# Fitting an antibody to an acyl carrier protein

The surface we are looking at runs across several helices and the loops between them, mixing exposed hydrophobic side chains with acidic ones. It belongs to an acyl carrier protein from a Nitrospiraceae bacterium, and the binder covering it is an antibody Fv. Every structure and effect on binding here comes from computation, not experiment.

Here is the target: MSEEINNVILDVLAKHTQIDREKVNLETRLNSIGVDSLMMVEIIFDLEERFDISIPDPEFVGQQNKQFETVADVVRVVKDLIEQQTAS

And here is the starting antibody: VH: QVQLQQPGAELVKPGTSMKLSCKASGYDFTISLFHWVKQRPGQGLEWIGMILPEKGVAKYNENFKSKATLTVDKSSSTAYMQFSSLTSEDSAVYYCVRRAIDFGSIGYSMEYWGQGTTLTVSS VL: DIVLTQSPASLAVSLGQRATISCRASESLYWGGVDALHWYQQKPGQPPKLLIFRASNLQSGIPVRFSGSGSRTDFTLTINPVEADDVATYYCHQIMTVPFTFGSGTKLEIK

Predicted complex (target, then binder):
Amino acid sequence: MSEEINNVILDVLAKHTQIDREKVNLETRLNSIGVDSLMMVEIIFDLEERFDISIPDPEFVGQQNKQFETVADVVRVVKDLIEQQTAS
Amino acid sequence: QVQLQQPGAELVKPGTSMKLSCKASGYDFTISLFHWVKQRPGQGLEWIGMILPEKGVAKYNENFKSKATLTVDKSSSTAYMQFSSLTSEDSAVYYCVRRAIDFGSIGYSMEYWGQGTTLTVSS
Amino acid sequence: DIVLTQSPASLAVSLGQRATISCRASESLYWGGVDALHWYQQKPGQPPKLLIFRASNLQSGIPVRFSGSGSRTDFTLTINPVEADDVATYYCHQIMTVPFTFGSGTKLEIK
């Protein structure tokens, strides 16, 4: 379950950045693979569709909490929201 | 400096389609999310959906998926909402709302509202 | 969908007194260390105006007599002291989960 989620997230990141999936790991910083604010919103929309979740407004996640610095941050956010939004 | 220009009023007949416009200025159109909000007279606010202009990707309130299509024209910096087959229940004020995409630069919400278009669907 | 229940539906307050408006969410709005709830003021013929973002943060240009508090499911907008210019309808709005719903509104009047 957890490894399946990681694999989907890595696939989405590779799709949008055009970087080989093998070159991306949990410690990878998003800006080091070309993920800017605009691409991050595109990735968020893709993740929302794939996992059937709602990720809070991108403006909300960026400024104060630094929710999306590394790949591990993306994994953590997605896993938290899946657990939170599918428990009902 | 940031402005969203919407037509003030539109009068249309039932069963027609039409497109509401929201022209942005003072801006970077591609680094913003555009939201649409419906308000019927004397009633509350309903979120319709949002669109990301760069690739035209949109998210919708399920209640509006069959009624509205969100699009953008990047060359004119204009967001659009197209209605299918209008009814009297579609009579409302429609707002466009711009929210900046910014993961690290601002200390407050960058949110701008158009003045709204009053749509009247009447035979 | 997350339902936002506002109370009261209408409120009459004397000038100089405190007004308190409640918003209860059907699910927690707490995420990433913040609450995904905004407060808006709307006067007739105008678009909504953002007052408070992320439950408790005062938007630029809004008087300090407006404040927001609460977390997770229970939120409060406080206007203290109430002035004549505050006659409006107030809405809470969540940005946690699509569709991004609004509360039903609270109409504030001066008595």

HC and LC mark the antibody's heavy and light chains, and numbering is sequential along each chain. At the outset, the HC loops lie over target L38, V41, E42 and F45, while the LC loops cover the stretch from target S54 to V61 and reach across to V77 and L81. We compare each design with the current lead, beginning with this antibody.

## 1. LC R54->V / LC T97->Y

We begin with LC R54->V / LC T97->Y, and predicted affinity is essentially unchanged. Valine still rests against target F60 but gives up the arginine's hydrogen bond to the target E59 backbone. Tyrosine keeps the contact with target S54 and adds a hydrogen bond to Q84. The loss and gain may cancel, or neither may matter much.

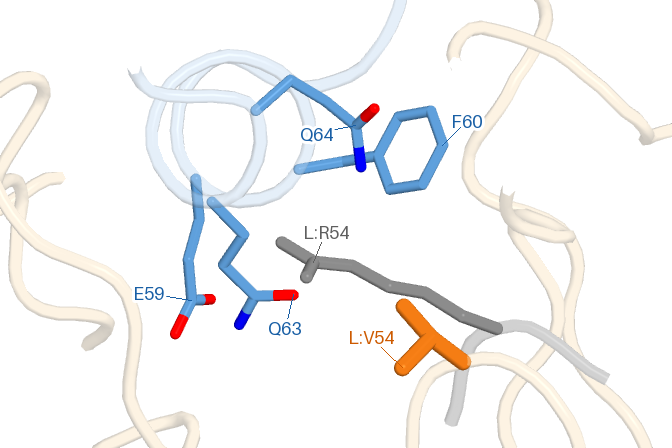
LC R54->V near target E59 and F60, with the old side chain in gray, the new one in orange and target residues in blue. Dashes in these pictures mark polar contacts in a single prediction; the text follows the consensus of the predictions, so the two can differ.

## 2. HC F103->I / LC W31->F / LC T97->Q

With HC F103->I / LC W31->F / LC T97->Q, the design runs level with the current lead in silico. HC F103 touches a broad patch including target S37, V41 and P58, whereas isoleucine finds no lasting partner. LC F31 keeps target P56, V77 and L81 but loses V61 and Q67, and LC Q97 stays on target S54. Although HC K59 gains a hydrogen bond to the target F45 backbone, the contacts do not readily explain why so much lost packing is tolerated.

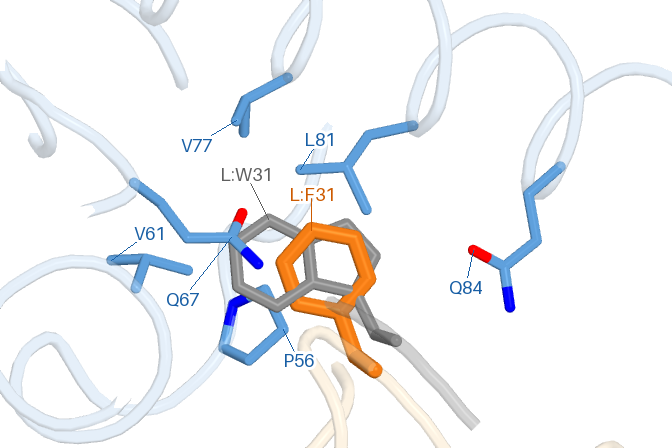
LC W31->F among target P56, V61, Q67, V77 and L81.

## 3. HC L52->F

The single edit HC L52->F is computed to be unfavorable. The leucine, in CDR-H2, sits against target L38, V41 and E42 on one face of a helix. A rigid ring may fit there poorly, but the edited complex cannot be modelled reliably, so we have no new contacts to inspect.

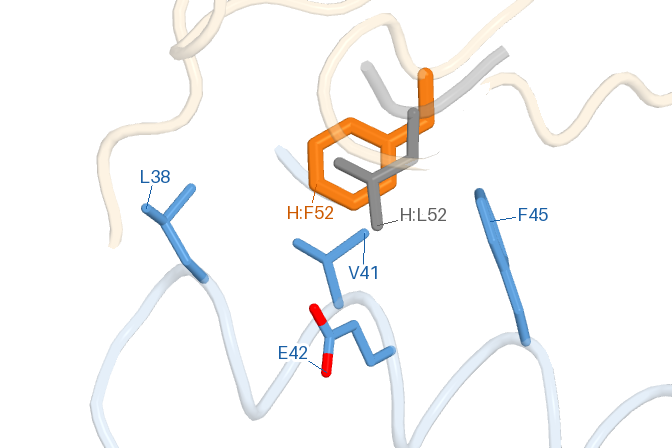
HC L52->F beside target L38, V41, E42 and F45.

## 4. HC K59->E / HC Y108->F

Next comes HC K59->E / HC Y108->F, and predicted affinity decreases sharply. In the current lead, HC K59 lies against target F45 and forms a salt bridge with E48, while HC Y108 has no persistent contact. The new binding geometry is uncertain. Repulsion between the introduced glutamate and target E48 is the natural suspect, though the edits are not separated.

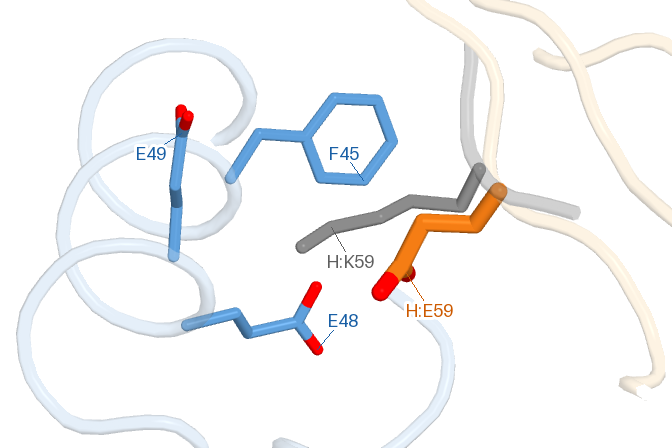
HC K59->E near target F45, E48 and E49.

## 5. HC I106->S / LC G32->Y / LC A36->Y

The design carrying HC I106->S / LC G32->Y / LC A36->Y is predicted to bind more tightly and becomes the current lead. Look at CDR-L1, where LC G32 offers only backbone hydrogen bonds to target N65 and Q67. Its replacement leans on target Q67 and hydrogen-bonds to R76 and D80. LC Y36 extends the alanine's contact with target F60 to P56 and D57.

HC position 106 has no steady partner before or after, and HC R99 loses its salt bridge to target D57. The tyrosines plausibly help by filling space that small residues leave open, but the credit belongs to the set.

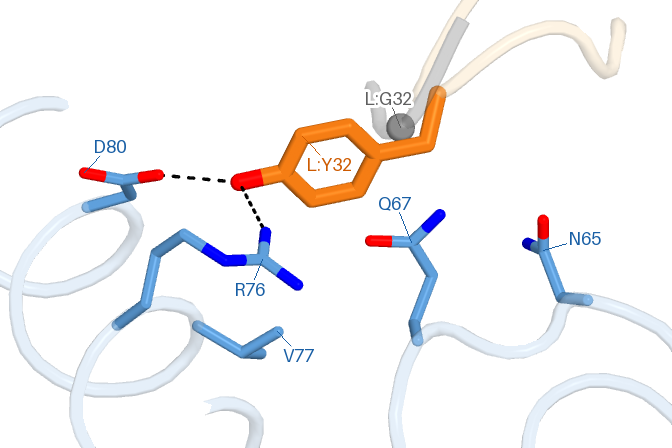
LC G32->Y with target N65, Q67, R76, V77 and D80.

## 6. HC L33->I / HC H35->N

The pair HC L33->I / HC H35->N underperforms in silico. Isoleucine, which branches closer to the backbone than leucine, keeps target V41 and E59 but lets go of F45 and P58. The shorter asparagine loses the histidine's hydrogen bond to target E59. Either loss could account for the result.

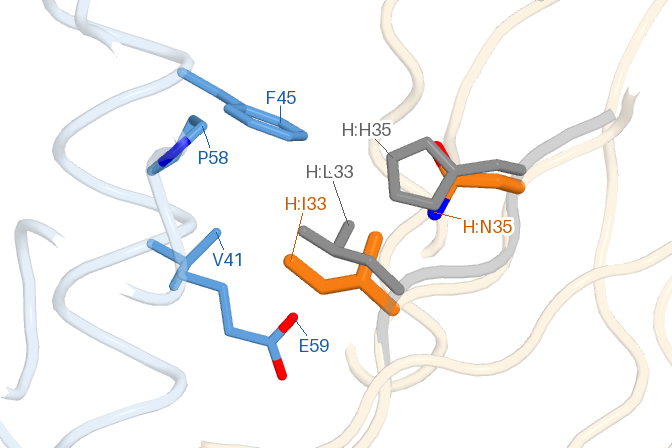
HC L33->I / HC H35->N facing target V41, F45, P58 and E59.

## 7. HC L52->S / HC K59->R

Now take HC L52->S / HC K59->R, which is computed to be strongly unfavorable. No dependable model of the complex emerges. Serine removes most of the hydrophobic bulk that meets target L38 and V41. Arginine preserves the charge facing target E48 and E49, but its broader tip may not fit as lysine does. We cannot divide the blame.

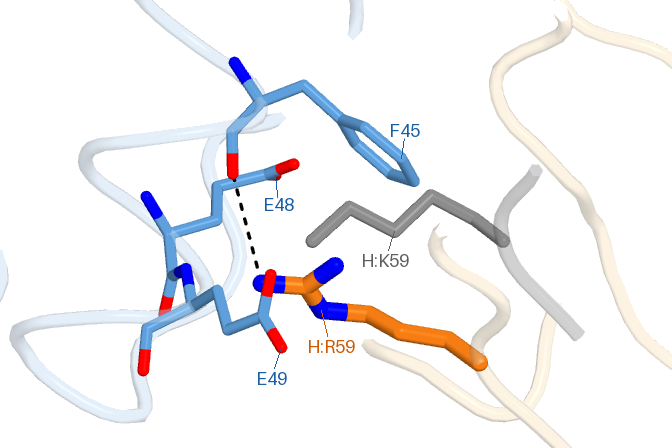
HC K59->R alongside target F45, E48 and E49.

## 8. HC L52->W / LC R54->L

After HC L52->W / LC R54->L, the antibody is predicted to bind more weakly. Tryptophan retains target L38, V41 and E42, even adding a hydrogen bond to E42, and LC L54 still meets target F60. Nearby, HC R99 gains salt bridges to target D57 and E59, while HC H35 loses its hydrogen bond to target E59. The large ring may shift the fit, but these mixed changes offer no clear explanation.

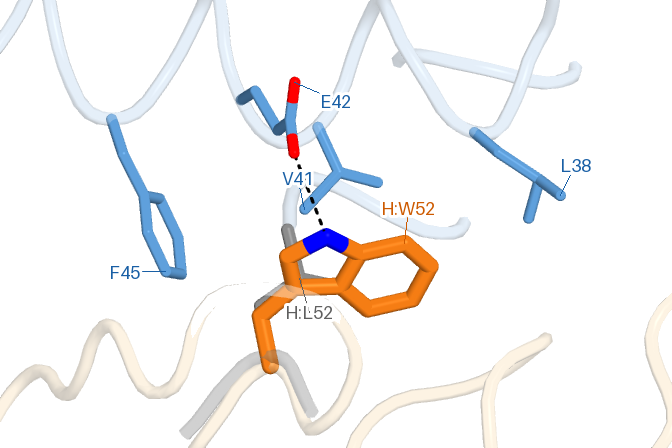
HC L52->W against target L38, V41, E42 and F45.

## 9. LC W31->F

Here LC W31->F appears alone, and predicted affinity increases, so we carry it forward. Phenylalanine keeps target P56, V77 and L81 and adds D80, while neighbouring LC Y32 now settles against target V77 and D80. The smaller ring may give that tyrosine room. In design 2, the same edit comes with other changes and a glycine next door, which may be why no gain shows there.

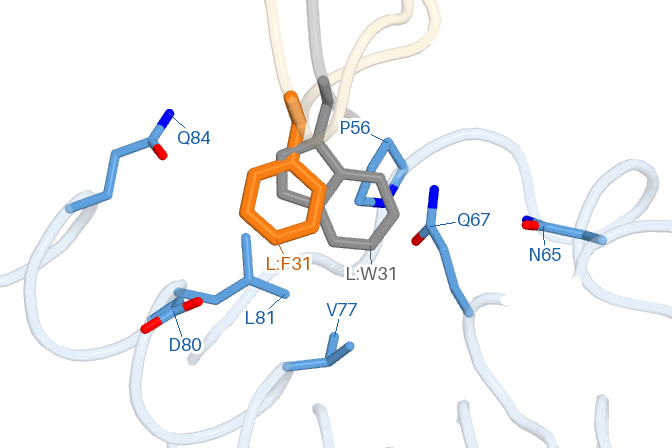
LC W31->F surrounded by target P56, V77, D80 and L81.

## 10. HC L52->F / HC D102->E / LC R54->I

The combination HC L52->F / HC D102->E / LC R54->I underperforms in silico by a wide margin. Phenylalanine adds target F45 to the leucine's contacts, and LC I54 stays on target F60. However, HC E102 loses the aspartate's hydrogen bond to target S37, and HC L33, H35 and M50 lose target V41, E59 and P58, respectively. Together with design 3, this suggests that a ring at HC position 52 unsettles its neighbours, though the other edits may contribute.

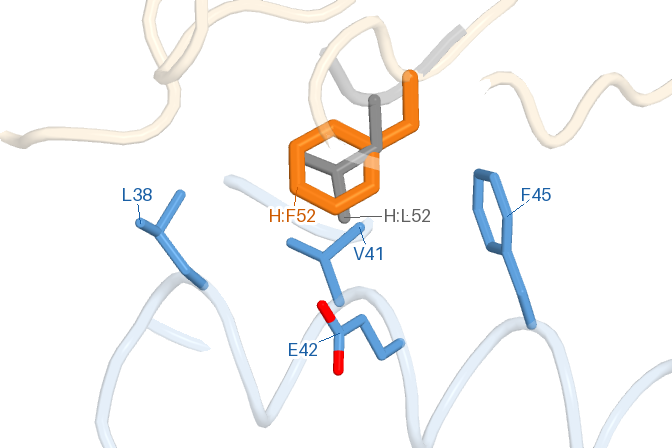
HC L52->F next to target L38, V41, E42 and F45.

## 11. HC R99->L / HC S105->Q / LC Y32->W

With HC R99->L / HC S105->Q / LC Y32->W, predicted affinity decreases steeply. HC L99 still touches target E59, and HC Q105 only grazes target Q64. LC W32 keeps the tyrosine's hydrogen bond to target D80 and reaches R76. Meanwhile, HC L33 loses target V41, F45 and E59. That lost packing is one plausible cause, and removing a positive charge beside acidic target residues is another.

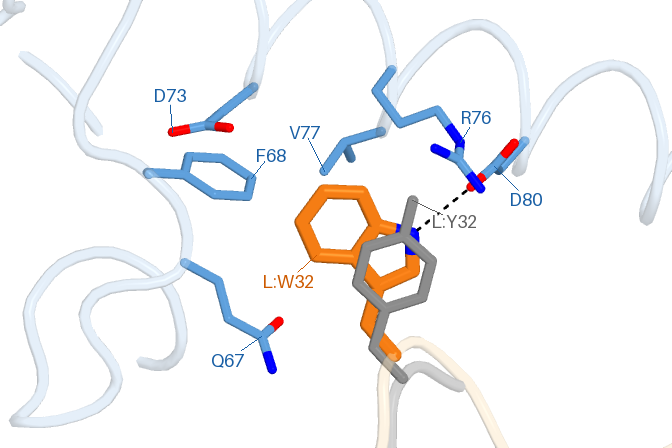
LC Y32->W near target Q67, R76, V77 and D80.

## 12. HC M50->S / HC Y108->F / LC F31->W

Taken together, HC M50->S / HC Y108->F / LC F31->W are computed to be unfavorable. Methionine spans target F45 and P58, and the short serine holds neither. HC position 108 remains without a steady partner. The restored tryptophan trades target D80 for V61 and undoes the edit from design 9, so both it and the serine may carry a cost.

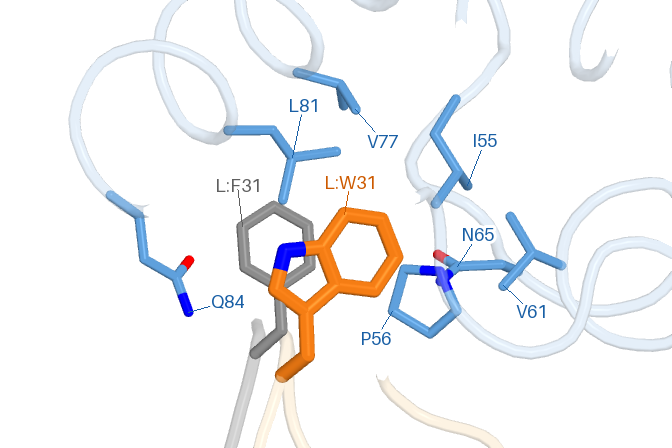
LC F31->W among target P56, V61, V77 and L81.

## 13. HC V57->L / LC F31->I / LC Y32->S

An antibody with HC V57->L / LC F31->I / LC Y32->S is predicted to bind more weakly than the current lead. HC L57 meets target F45 as valine does. LC I31 keeps target D80 and L81 but loses P56 and V77. LC S32 merely brushes target V77 and D80, without the tyrosine's hydrogen bond. This patch seems to need the reach of aromatic rings.

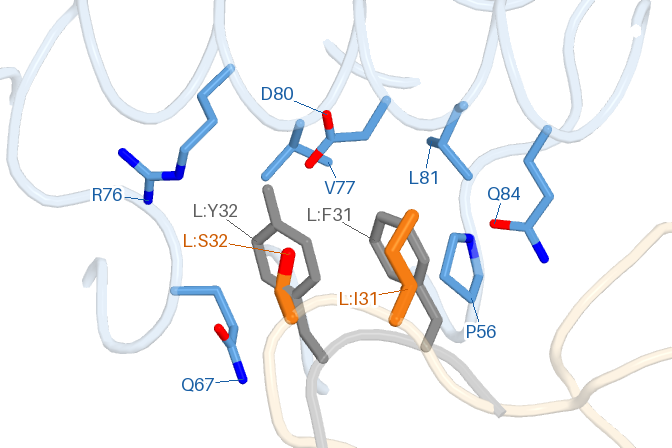
LC F31->I / LC Y32->S opposite target P56, V77, D80 and L81.

## 14. HC L33->M / LC F31->A

For HC L33->M / LC F31->A, we see a large decrease in predicted affinity. The modelled arrangement is too uncertain to read, so we reason from the old contacts. Alanine removes the ring that covers target P56, V77 and L81, and flexible methionine may not reproduce leucine's fit against target V41, F45 and P58.

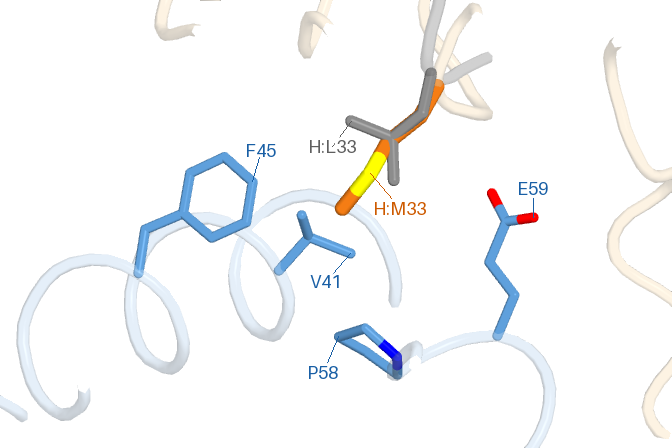
HC L33->M beside target V41, F45, P58 and E59.

## 15. HC E54->S / LC I95->T

The design with HC E54->S / LC I95->T outperforms the current lead in silico and replaces it. Serine keeps target L38, adds a hydrogen bond to E42 and removes a negative charge near that acid. Threonine preserves the packing and backbone hydrogen bond with target D57 and adds a side-chain hydrogen bond to it. HC R99 gains salt bridges to target D57 and E59, although HC K55 loses its bridge to target E42. Small hydroxyl side chains appear to suit these carboxylates, but neither edit is tested alone.

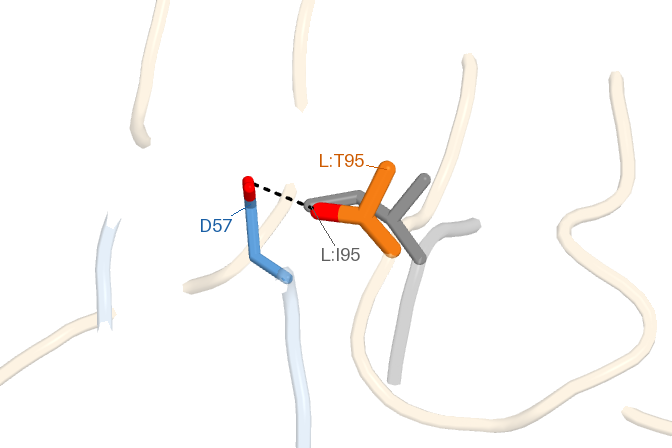
LC I95->T beside target D57.

## What this target wants from a binder

Design 15 is the best overall and is predicted to bind far more tightly than the start. It carries HC E54->S / HC I106->S / LC W31->F / LC G32->Y / LC A36->Y / LC I95->T.

Here is its sequence: VH: QVQLQQPGAELVKPGTSMKLSCKASGYDFTISLFHWVKQRPGQGLEWIGMILPSKGVAKYNENFKSKATLTVDKSSSTAYMQFSSLTSEDSAVYYCVRRAIDFGSSGYSMEYWGQGTTLTVSS VL: DIVLTQSPASLAVSLGQRATISCRASESLYFYGVDYLHWYQQKPGQPPKLLIFRASNLQSGIPVRFSGSGSRTDFTLTINPVEADDVATYYCHQTMTVPFTFGSGTKLEIK

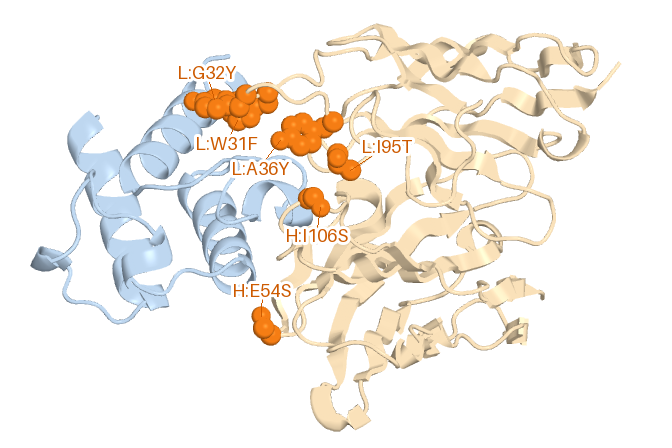
The final complex, with the target in pale blue, the antibody in pale orange and side chains that differ from the start as orange spheres.

Over target V41, F45 and P58, the predictions favor medium-sized hydrophobic side chains: HC L33, M50 and L52. In CDR-L1 they favor aromatics, with LC F31 on target P56, V77 and L81, LC Y32 at target D80, and LC Y36 over target P56 and F60.

For the target's acids, they favor positive charges and hydrogen-bond donors. HC K59 meets target E48, HC R99 bridges target D57 and E59, and HC H35, HC S54 and LC T95 bond to target E59, E42 and D57, respectively.

The predictions argue against replacing HC L52, shrinking HC M50, stripping the CDR-L1 rings or giving up the charges at HC K59 and R99. Most of these lessons rest on combined edits. The cleanest are leucine over phenylalanine at HC position 52 and, beside LC Y32, phenylalanine over tryptophan at LC position 31. In both places, the predictions favor fit over extra bulk.